Designing a nanobody against a DUF4926 protein

A tyrosine on one of the target's strands offers a binder a ring to lean on and a hydroxyl for hydrogen bonding. The target is a DUF4926 domain-containing protein from Mycobacteriales, possibly just one domain of it, and the binder is a nanobody. Every structure and outcome here is computed, not measured.

Target sequence: MSEQEAMFREYEVVVLARDLPAEGLTAGCIGTIVYVYGDDHTYEVEFIDADGTTIAVATVAADDIRPAIRGREPGR

Starting nanobody: QVQLVESGGGLVQAGGSLRLSCAASGSTSSSFRMGWYRQAPGKQRELVAAILRSGSTNYADSVKGRFTISRDNAKNTVYLQMNSLKPGDTAVYYCNLLLALTGGYGEYWGQGTQVTVSS

In silico complex, binder last:
Amino acid sequence: MSEQEAMFREYEVVVLARDLPAEGLTAGCIGTIVYVYGDDHTYEVEFIDADGTTIAVATVAADDIRPAIRGREPGR
Amino acid sequence: QVQLVESGGGLVQAGGSLRLSCAASGSTSSSFRMGWYRQAPGKQRELVAAILRSGSTNYADSVKGRFTISRDNAKNTVYLQMNSLKPGDTAVYYCNLLLALTGGYGEYWGQGTQVTVSS
């Protein structure tokens, strides 16, 4: 089965699927993709803490991240 | 709870400029991304520009070099400076804000402001 197109797009919100100790990041940290490398499997992600403050900008592989869960939207 | 209020839309001649503002109020302390989307009649809503709390910016290709997004963190306000406007920029422009939440994020939208560019 051939590899698909890029799994994630620029400015998509993602969650770290595993710890990245060299970067000081733990699984569950959310971030925003700021760049998609040409191989479509490598991403630059700006990770934030629970207060929305940037912790790190790290290069990660597609397998290191998953789509983030959008919380309950306002409305009925 | 977050409310977003857009302003600055209107009617302008092609080649002109407008500056949109979006003021965020409520529980905004964990905001990490604000931005602008637009929707023309019969078209899908599209990203125009976004800015992260860090200052990182992203623009749709169709507006690069003409539009500039900026943020005033003290006022919880994002701005879109729109220069060299074209009739194809005509749309309702919506402010968007993302908040950090445990294990995810919250997303909020403004009511929209109309921008009309006449030829």

Numbering runs sequentially along each chain, without an antibody scheme. Initially, the binder's CDR2 loop gathers around that tyrosine, target Tyr11, and nearby Glu46. CDR1 covers target Val13, Ile30 and Ile48, while CDR3 lies along the target loop from Ala68 to Gly71. Each round edits the incumbent, the best binder so far, and is compared with it.

Problem 1. What happens when Arg53 goes to Lys and Asn58 to Gly, both in CDR2?

Solution. The design is predicted to bind better and becomes the incumbent. Lysine keeps arginine's hydrogen bond to the backbone of target Asp51, and binder Phe32 takes over the contact with target Gly52. Glycine gives up a hydrogen bond to target Glu10 and most contact with Tyr11. These mostly lost contacts do not explain the gain, and neither edit can be credited alone.

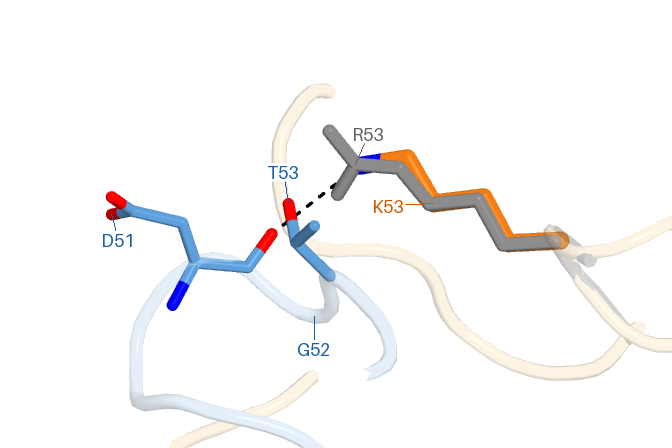
Arg53 to Lys beside target Asp51, Gly52 and Thr53, with the old side chain gray, the new one orange and target residues blue. Dashes in these pictures mark polar contacts in a single prediction; the description keeps to bonds found in a majority of the models.

Problem 2. How does Ser29 to Lys, in CDR1, fare?

Solution. Predicted affinity is about level, and Ser29 stays. Lysine could pair with target Asp51, but like serine it only grazes that residue.

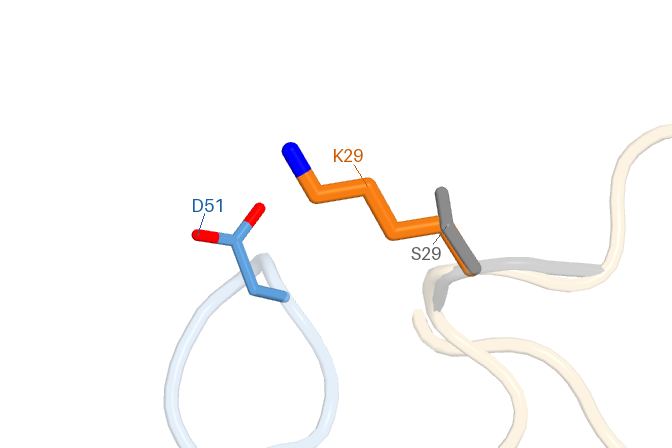
Ser29 to Lys near target Asp51.

Problem 3. What follows from Leu52 to His and Ser56 to Met in CDR2, with Tyr105 to Val in CDR3?

Solution. The design is predicted to bind far worse and is dropped. Histidine hydrogen-bonds to target Glu46 but loses leucine's packing on Tyr11, and methionine loses serine's hydrogen bond to that same tyrosine. Valine reaches target Val13 and Ile30 but no longer rests on Ala68, Ile69 and Arg70. Two parts of the interface thin out together, so the blame cannot be divided.

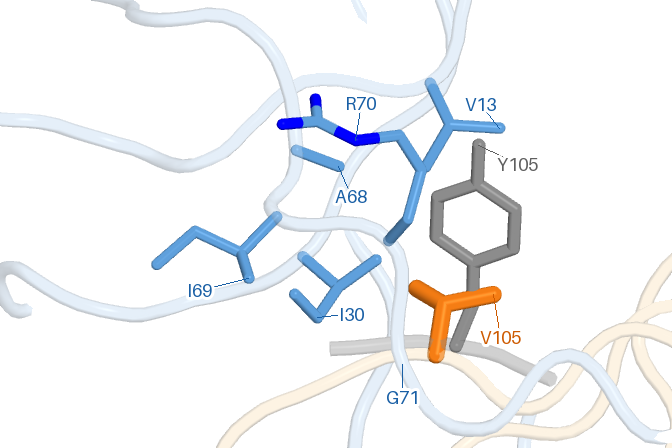
Tyr105 to Val among target Val13, Ile30 and Ala68 to Gly71.

Problem 4. Consider Phe32 to Met and Arg33 to Ser in CDR1, plus Tyr108 to Arg in CDR3. What is the effect?

Solution. Predicted affinity is much lower, and the edits are discarded. No reliable bound arrangement emerges, so only the old contacts can be read: Phe32 against target Val13, Ile48 and Gly52, Arg33 bonded to the backbone of target Tyr11, and Tyr108 against target Pro74. Losing a ring from a hydrophobic patch is a plausible cause, but is not isolated.

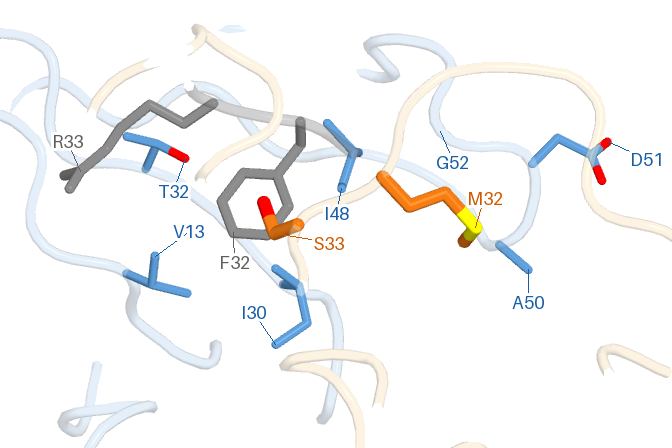
Phe32 to Met and Arg33 to Ser, with target Val13, Ile30, Thr32 and Ile48.

Problem 5. What does Leu52 to Ala do on its own?

Solution. It is predicted to diminish binding, so leucine stays. Leucine spans target Tyr11, Thr32 and Glu46, whereas alanine merely brushes Glu46. Binder Arg33 and Leu47 now meet Tyr11, but apparently cannot make up for the missing bulk.

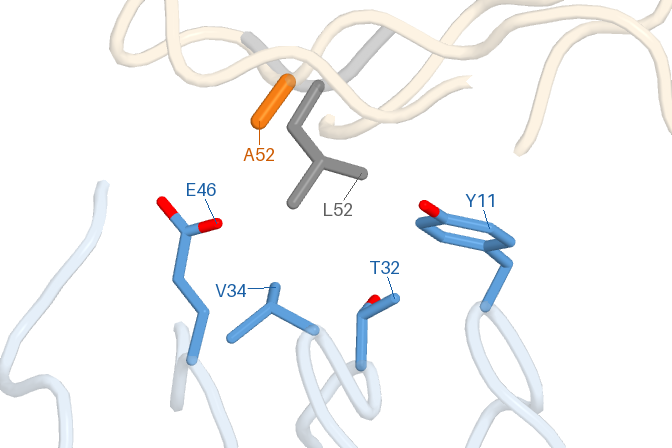
Leu52 to Ala among target Tyr11, Thr32, Val34 and Glu46.

Problem 6. What comes of Tyr105 to Phe, which removes a hydroxyl?

Solution. The edit is predicted to be tolerated, without gain, and tyrosine remains. Phenylalanine covers the same target residues, Val13, Ala68, Ile69 and Arg70, and keeps the backbone hydrogen bond to Gly71. The hydroxyl appears dispensable.

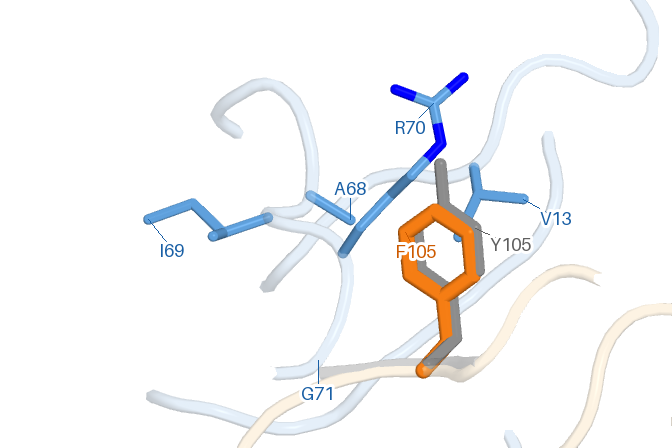
Tyr105 to Phe against target Val13 and Ala68 to Gly71.

Problem 7. How do Arg33 to Ile and, in CDR2, Ala50 to Met fare together?

Solution. Predicted binding hardly moves, and the incumbent stands. Isoleucine trades the hydrogen bond to target Tyr11's backbone for contact with target Thr32, while methionine lies against Tyr11 as alanine did. Binder Leu47 gains contact with that tyrosine, and binder Leu52 and Thr57 lose theirs. The exchanges may roughly cancel.

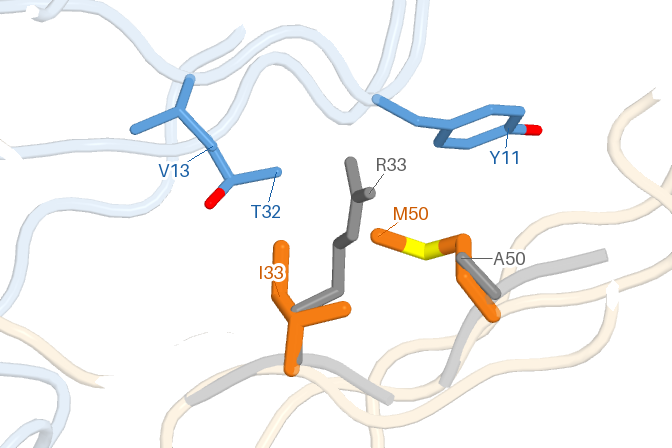
Arg33 to Ile and Ala50 to Met near target Tyr11, Val13 and Thr32.

Problem 8. What results from Gly58 to Ser?

Solution. Predicted affinity is essentially unchanged, so glycine stays. Serine sits more closely against target Tyr11, and binder Arg33 and Ser56 add contacts there too. More contact with this tyrosine is evidently no guarantee of improvement.

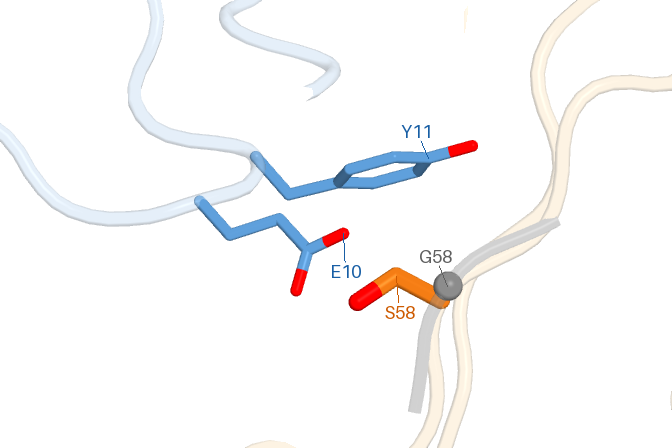
Gly58 to Ser beside target Glu10 and Tyr11.

Problem 9. What is the effect of Ala100 to Val, in CDR3?

Solution. The edit is predicted to boost binding and joins the incumbent. Alanine only skims target Ile48, Asp49, Ala50 and Gly52, but valine settles against target Ala50. Its extra methyl groups probably close a small gap with nonpolar surface.

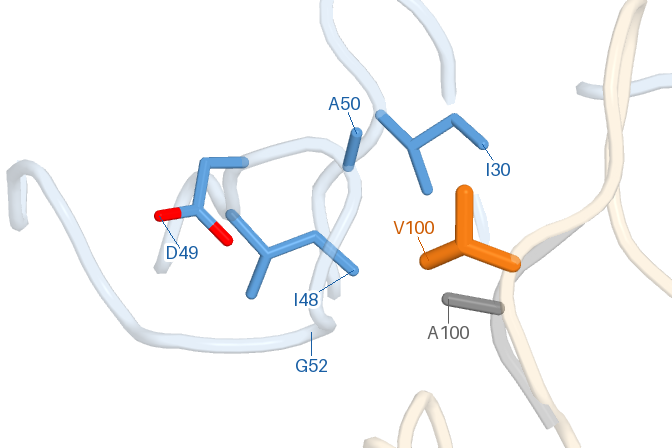
Ala100 to Val near target Ile30, Ile48, Asp49, Ala50 and Gly52.

Problem 10. How does Ser56 to Thr compare?

Solution. The design is predicted to bind about as well, and serine is retained. The hydrogen bond from this position switches from target Tyr11 to Glu46, plausibly an even trade. New hydrogen bonds from binder Gly58 and Tyr105 bring no evident benefit.

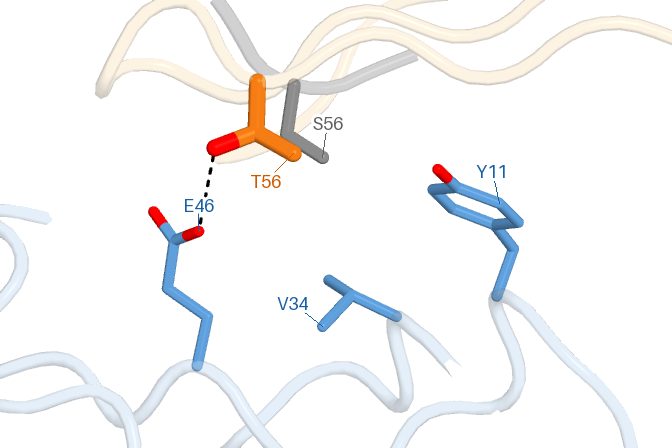
Ser56 to Thr among target Tyr11, Val34 and Glu46.

Problem 11. What happens with Gly58 to Tyr, Val100 to Ala and, in CDR3, Gly106 to Asp?

Solution. The combination is predicted to be damaging and is set aside. Tyrosine rests on target Glu10 and Tyr11, and aspartate forms a salt bridge with target Arg72 where glycine just grazed Gly71. However, binder Thr57 loses its backbone hydrogen bond to Tyr11. Alanine still meets target Ala50, but it undoes the gain of round 9, which may explain some of the decline.

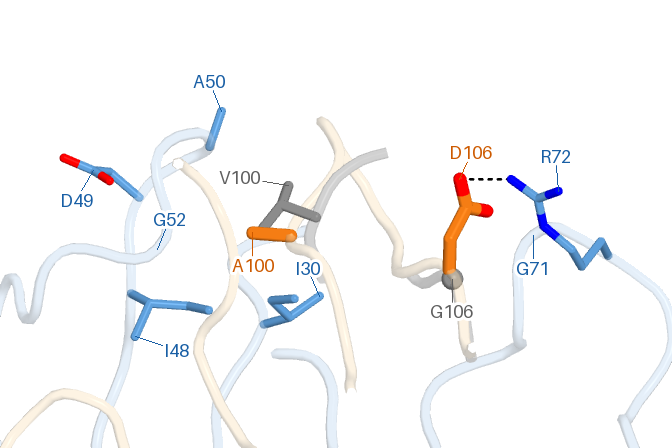
Val100 to Ala and Gly106 to Asp, with target Ile48, Ala50, Gly71 and Arg72.

Problem 12. What does Leu98 to Ile, in CDR3, do?

Solution. It is predicted to be neutral and is not kept. Isoleucine presses on target Val13, which leucine scarcely reaches. Binder Phe32 and Tyr105 already cover that valine, so further contact may add little.

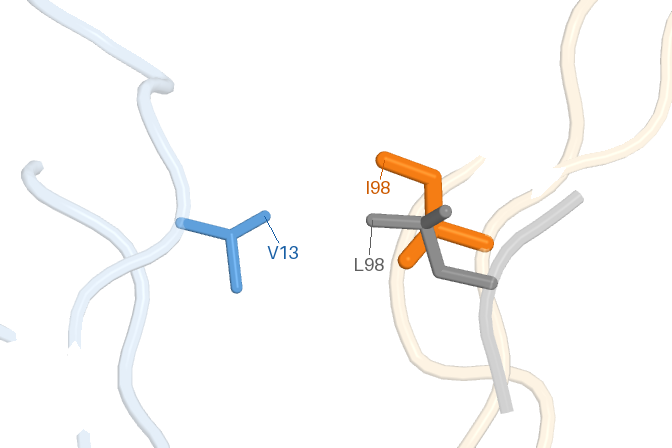
Leu98 to Ile beside target Val13.

Problem 13. What follows when Leu52 to Ala is paired with Ser56 to Lys?

Solution. Predicted affinity is lower, and both edits are dropped. Alanine again vacates the space between target Tyr11, Thr32 and Glu46. Lysine exchanges the hydrogen bond to Tyr11 for contact with target Val34, without a salt bridge to Glu46. Round 5 suggests that the alanine is enough to account for the decline.

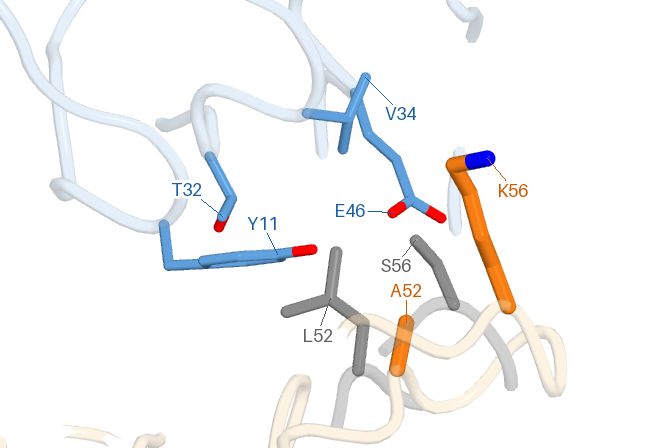
Leu52 to Ala and Ser56 to Lys among target Tyr11, Thr32, Val34 and Glu46.

Problem 14. How does Tyr105 to Gly fare?

Solution. The design is predicted to bind much worse, and tyrosine stays. The complex can no longer be modelled with confidence. Glycine removes the ring that covers target Val13 and Ala68 to Arg70, and may also loosen CDR3. Since phenylalanine is accepted here, the ring is probably what matters.

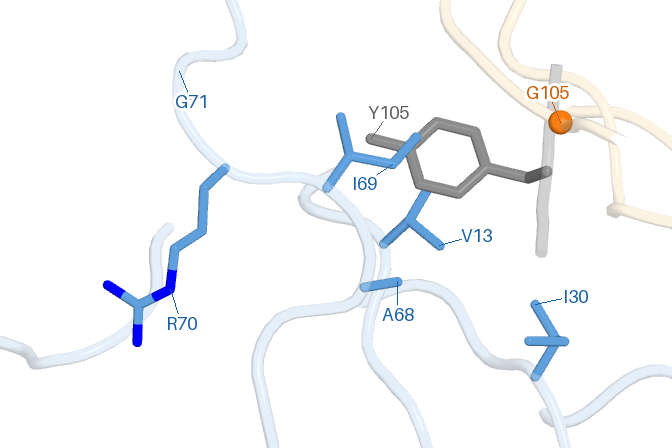
Tyr105 to Gly, with target Val13, Ile30 and Ala68 to Gly71.

Problem 15. What comes of Arg33 to Met, Ser56 to Arg and Leu98 to Asn together?

Solution. The set is predicted to be advantageous, and all three edits enter the incumbent. Methionine replaces a hydrogen bond to target Tyr11's backbone with packing on Tyr11 and Thr32. Arginine gives up serine's bond to Tyr11 but lies along target Val34 and forms a salt bridge with Glu46, suiting both a nonpolar and an acidic neighbor. Asparagine, like leucine, hardly reaches target Val13. Binder Leu47 and Leu101 also gain contacts, and no single edit can claim the improvement.

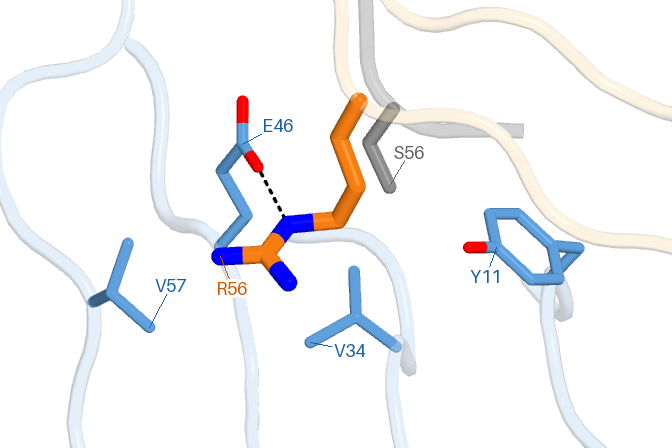
Ser56 to Arg among target Tyr11, Val34, Glu46 and Val57.

Problem 16. What is the effect of Leu52 to Tyr?

Solution. It is predicted to diminish binding sharply, so leucine remains. Tyrosine still meets target Tyr11 and Thr32 but loses Glu46, and binder Thr57 loses its backbone hydrogen bond to Tyr11. The ring may be too bulky for CDR2 to seat properly. With alanine also disfavored, this spot seems to need a particular size and shape.

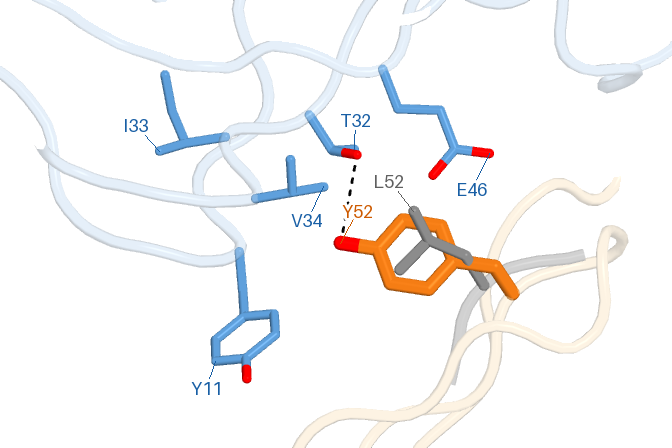
Leu52 to Tyr among target Tyr11, Thr32, Ile33, Val34 and Glu46.

Problem 17. How do Lys53 to Thr, Val100 to Ile and Tyr105 to Gln fare together?

Solution. The design is predicted to bind worse, and the incumbent holds. Threonine moves the hydrogen bond from the backbone of target Asp51 to that of Gly52, and isoleucine adds contact with target Ile30 and Ile48. Glutamine keeps the backbone hydrogen bonds at position 105 but loses packing on target Ile69 and Arg70, along with a hydrogen bond to Arg70. The missing ring is a likely cause, though it is not tested separately.

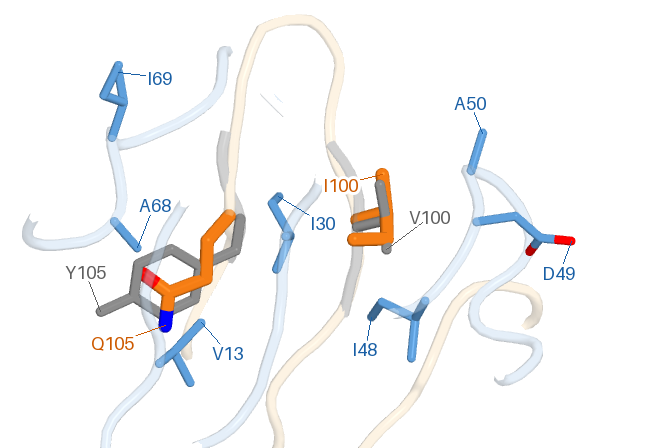
Tyr105 to Gln and Val100 to Ile, with target Val13, Ile30, Ile48, Ala50, Ala68 and Ile69.

The best design is the incumbent from round 15, carrying Met33, Lys53, Arg56, Gly58, Asn98 and Val100. It is predicted to bind far better than the starting nanobody, with a confidently modelled interface.

Final nanobody: QVQLVESGGGLVQAGGSLRLSCAASGSTSSSFMMGWYRQAPGKQRELVAAILKSGRTGYADSVKGRFTISRDNAKNTVYLQMNSLKPGDTAVYYCNLNLVLTGGYGEYWGQGTQVTVSS

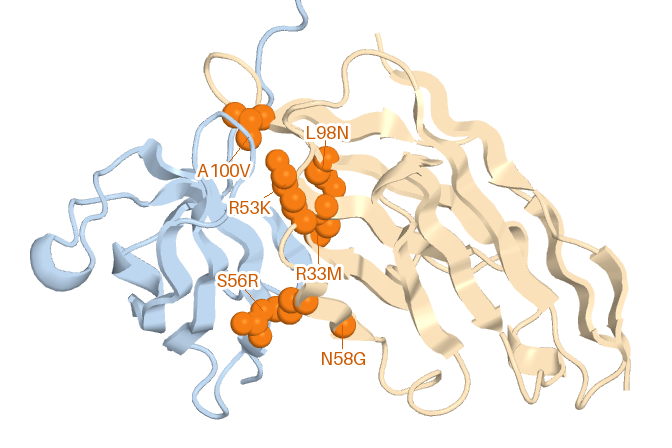
The whole final complex, with the target pale blue, the binder pale orange and side chains that differ from the start as orange spheres.

The predictions favor a binder built on well-fitted nonpolar contacts. Position 105 wants an aromatic ring, tyrosine or phenylalanine, over target Val13 and Ala68 to Arg70. Position 52 wants leucine between target Tyr11, Thr32 and Glu46, and position 100 does better with valine than alanine against target Ala50. Binder Phe32 is worth preserving over target Val13 and Ile48, though it is never edited alone.

Also favored, but only as parts of combinations, are Met33 against target Tyr11 and Thr32, Arg56 paired with target Glu46, and Lys53 bonded to the backbone of target Asp51. The predictions argue against removing the ring at 105, shrinking 52 to alanine or enlarging it to tyrosine, and assuming that every added contact or salt bridge will help.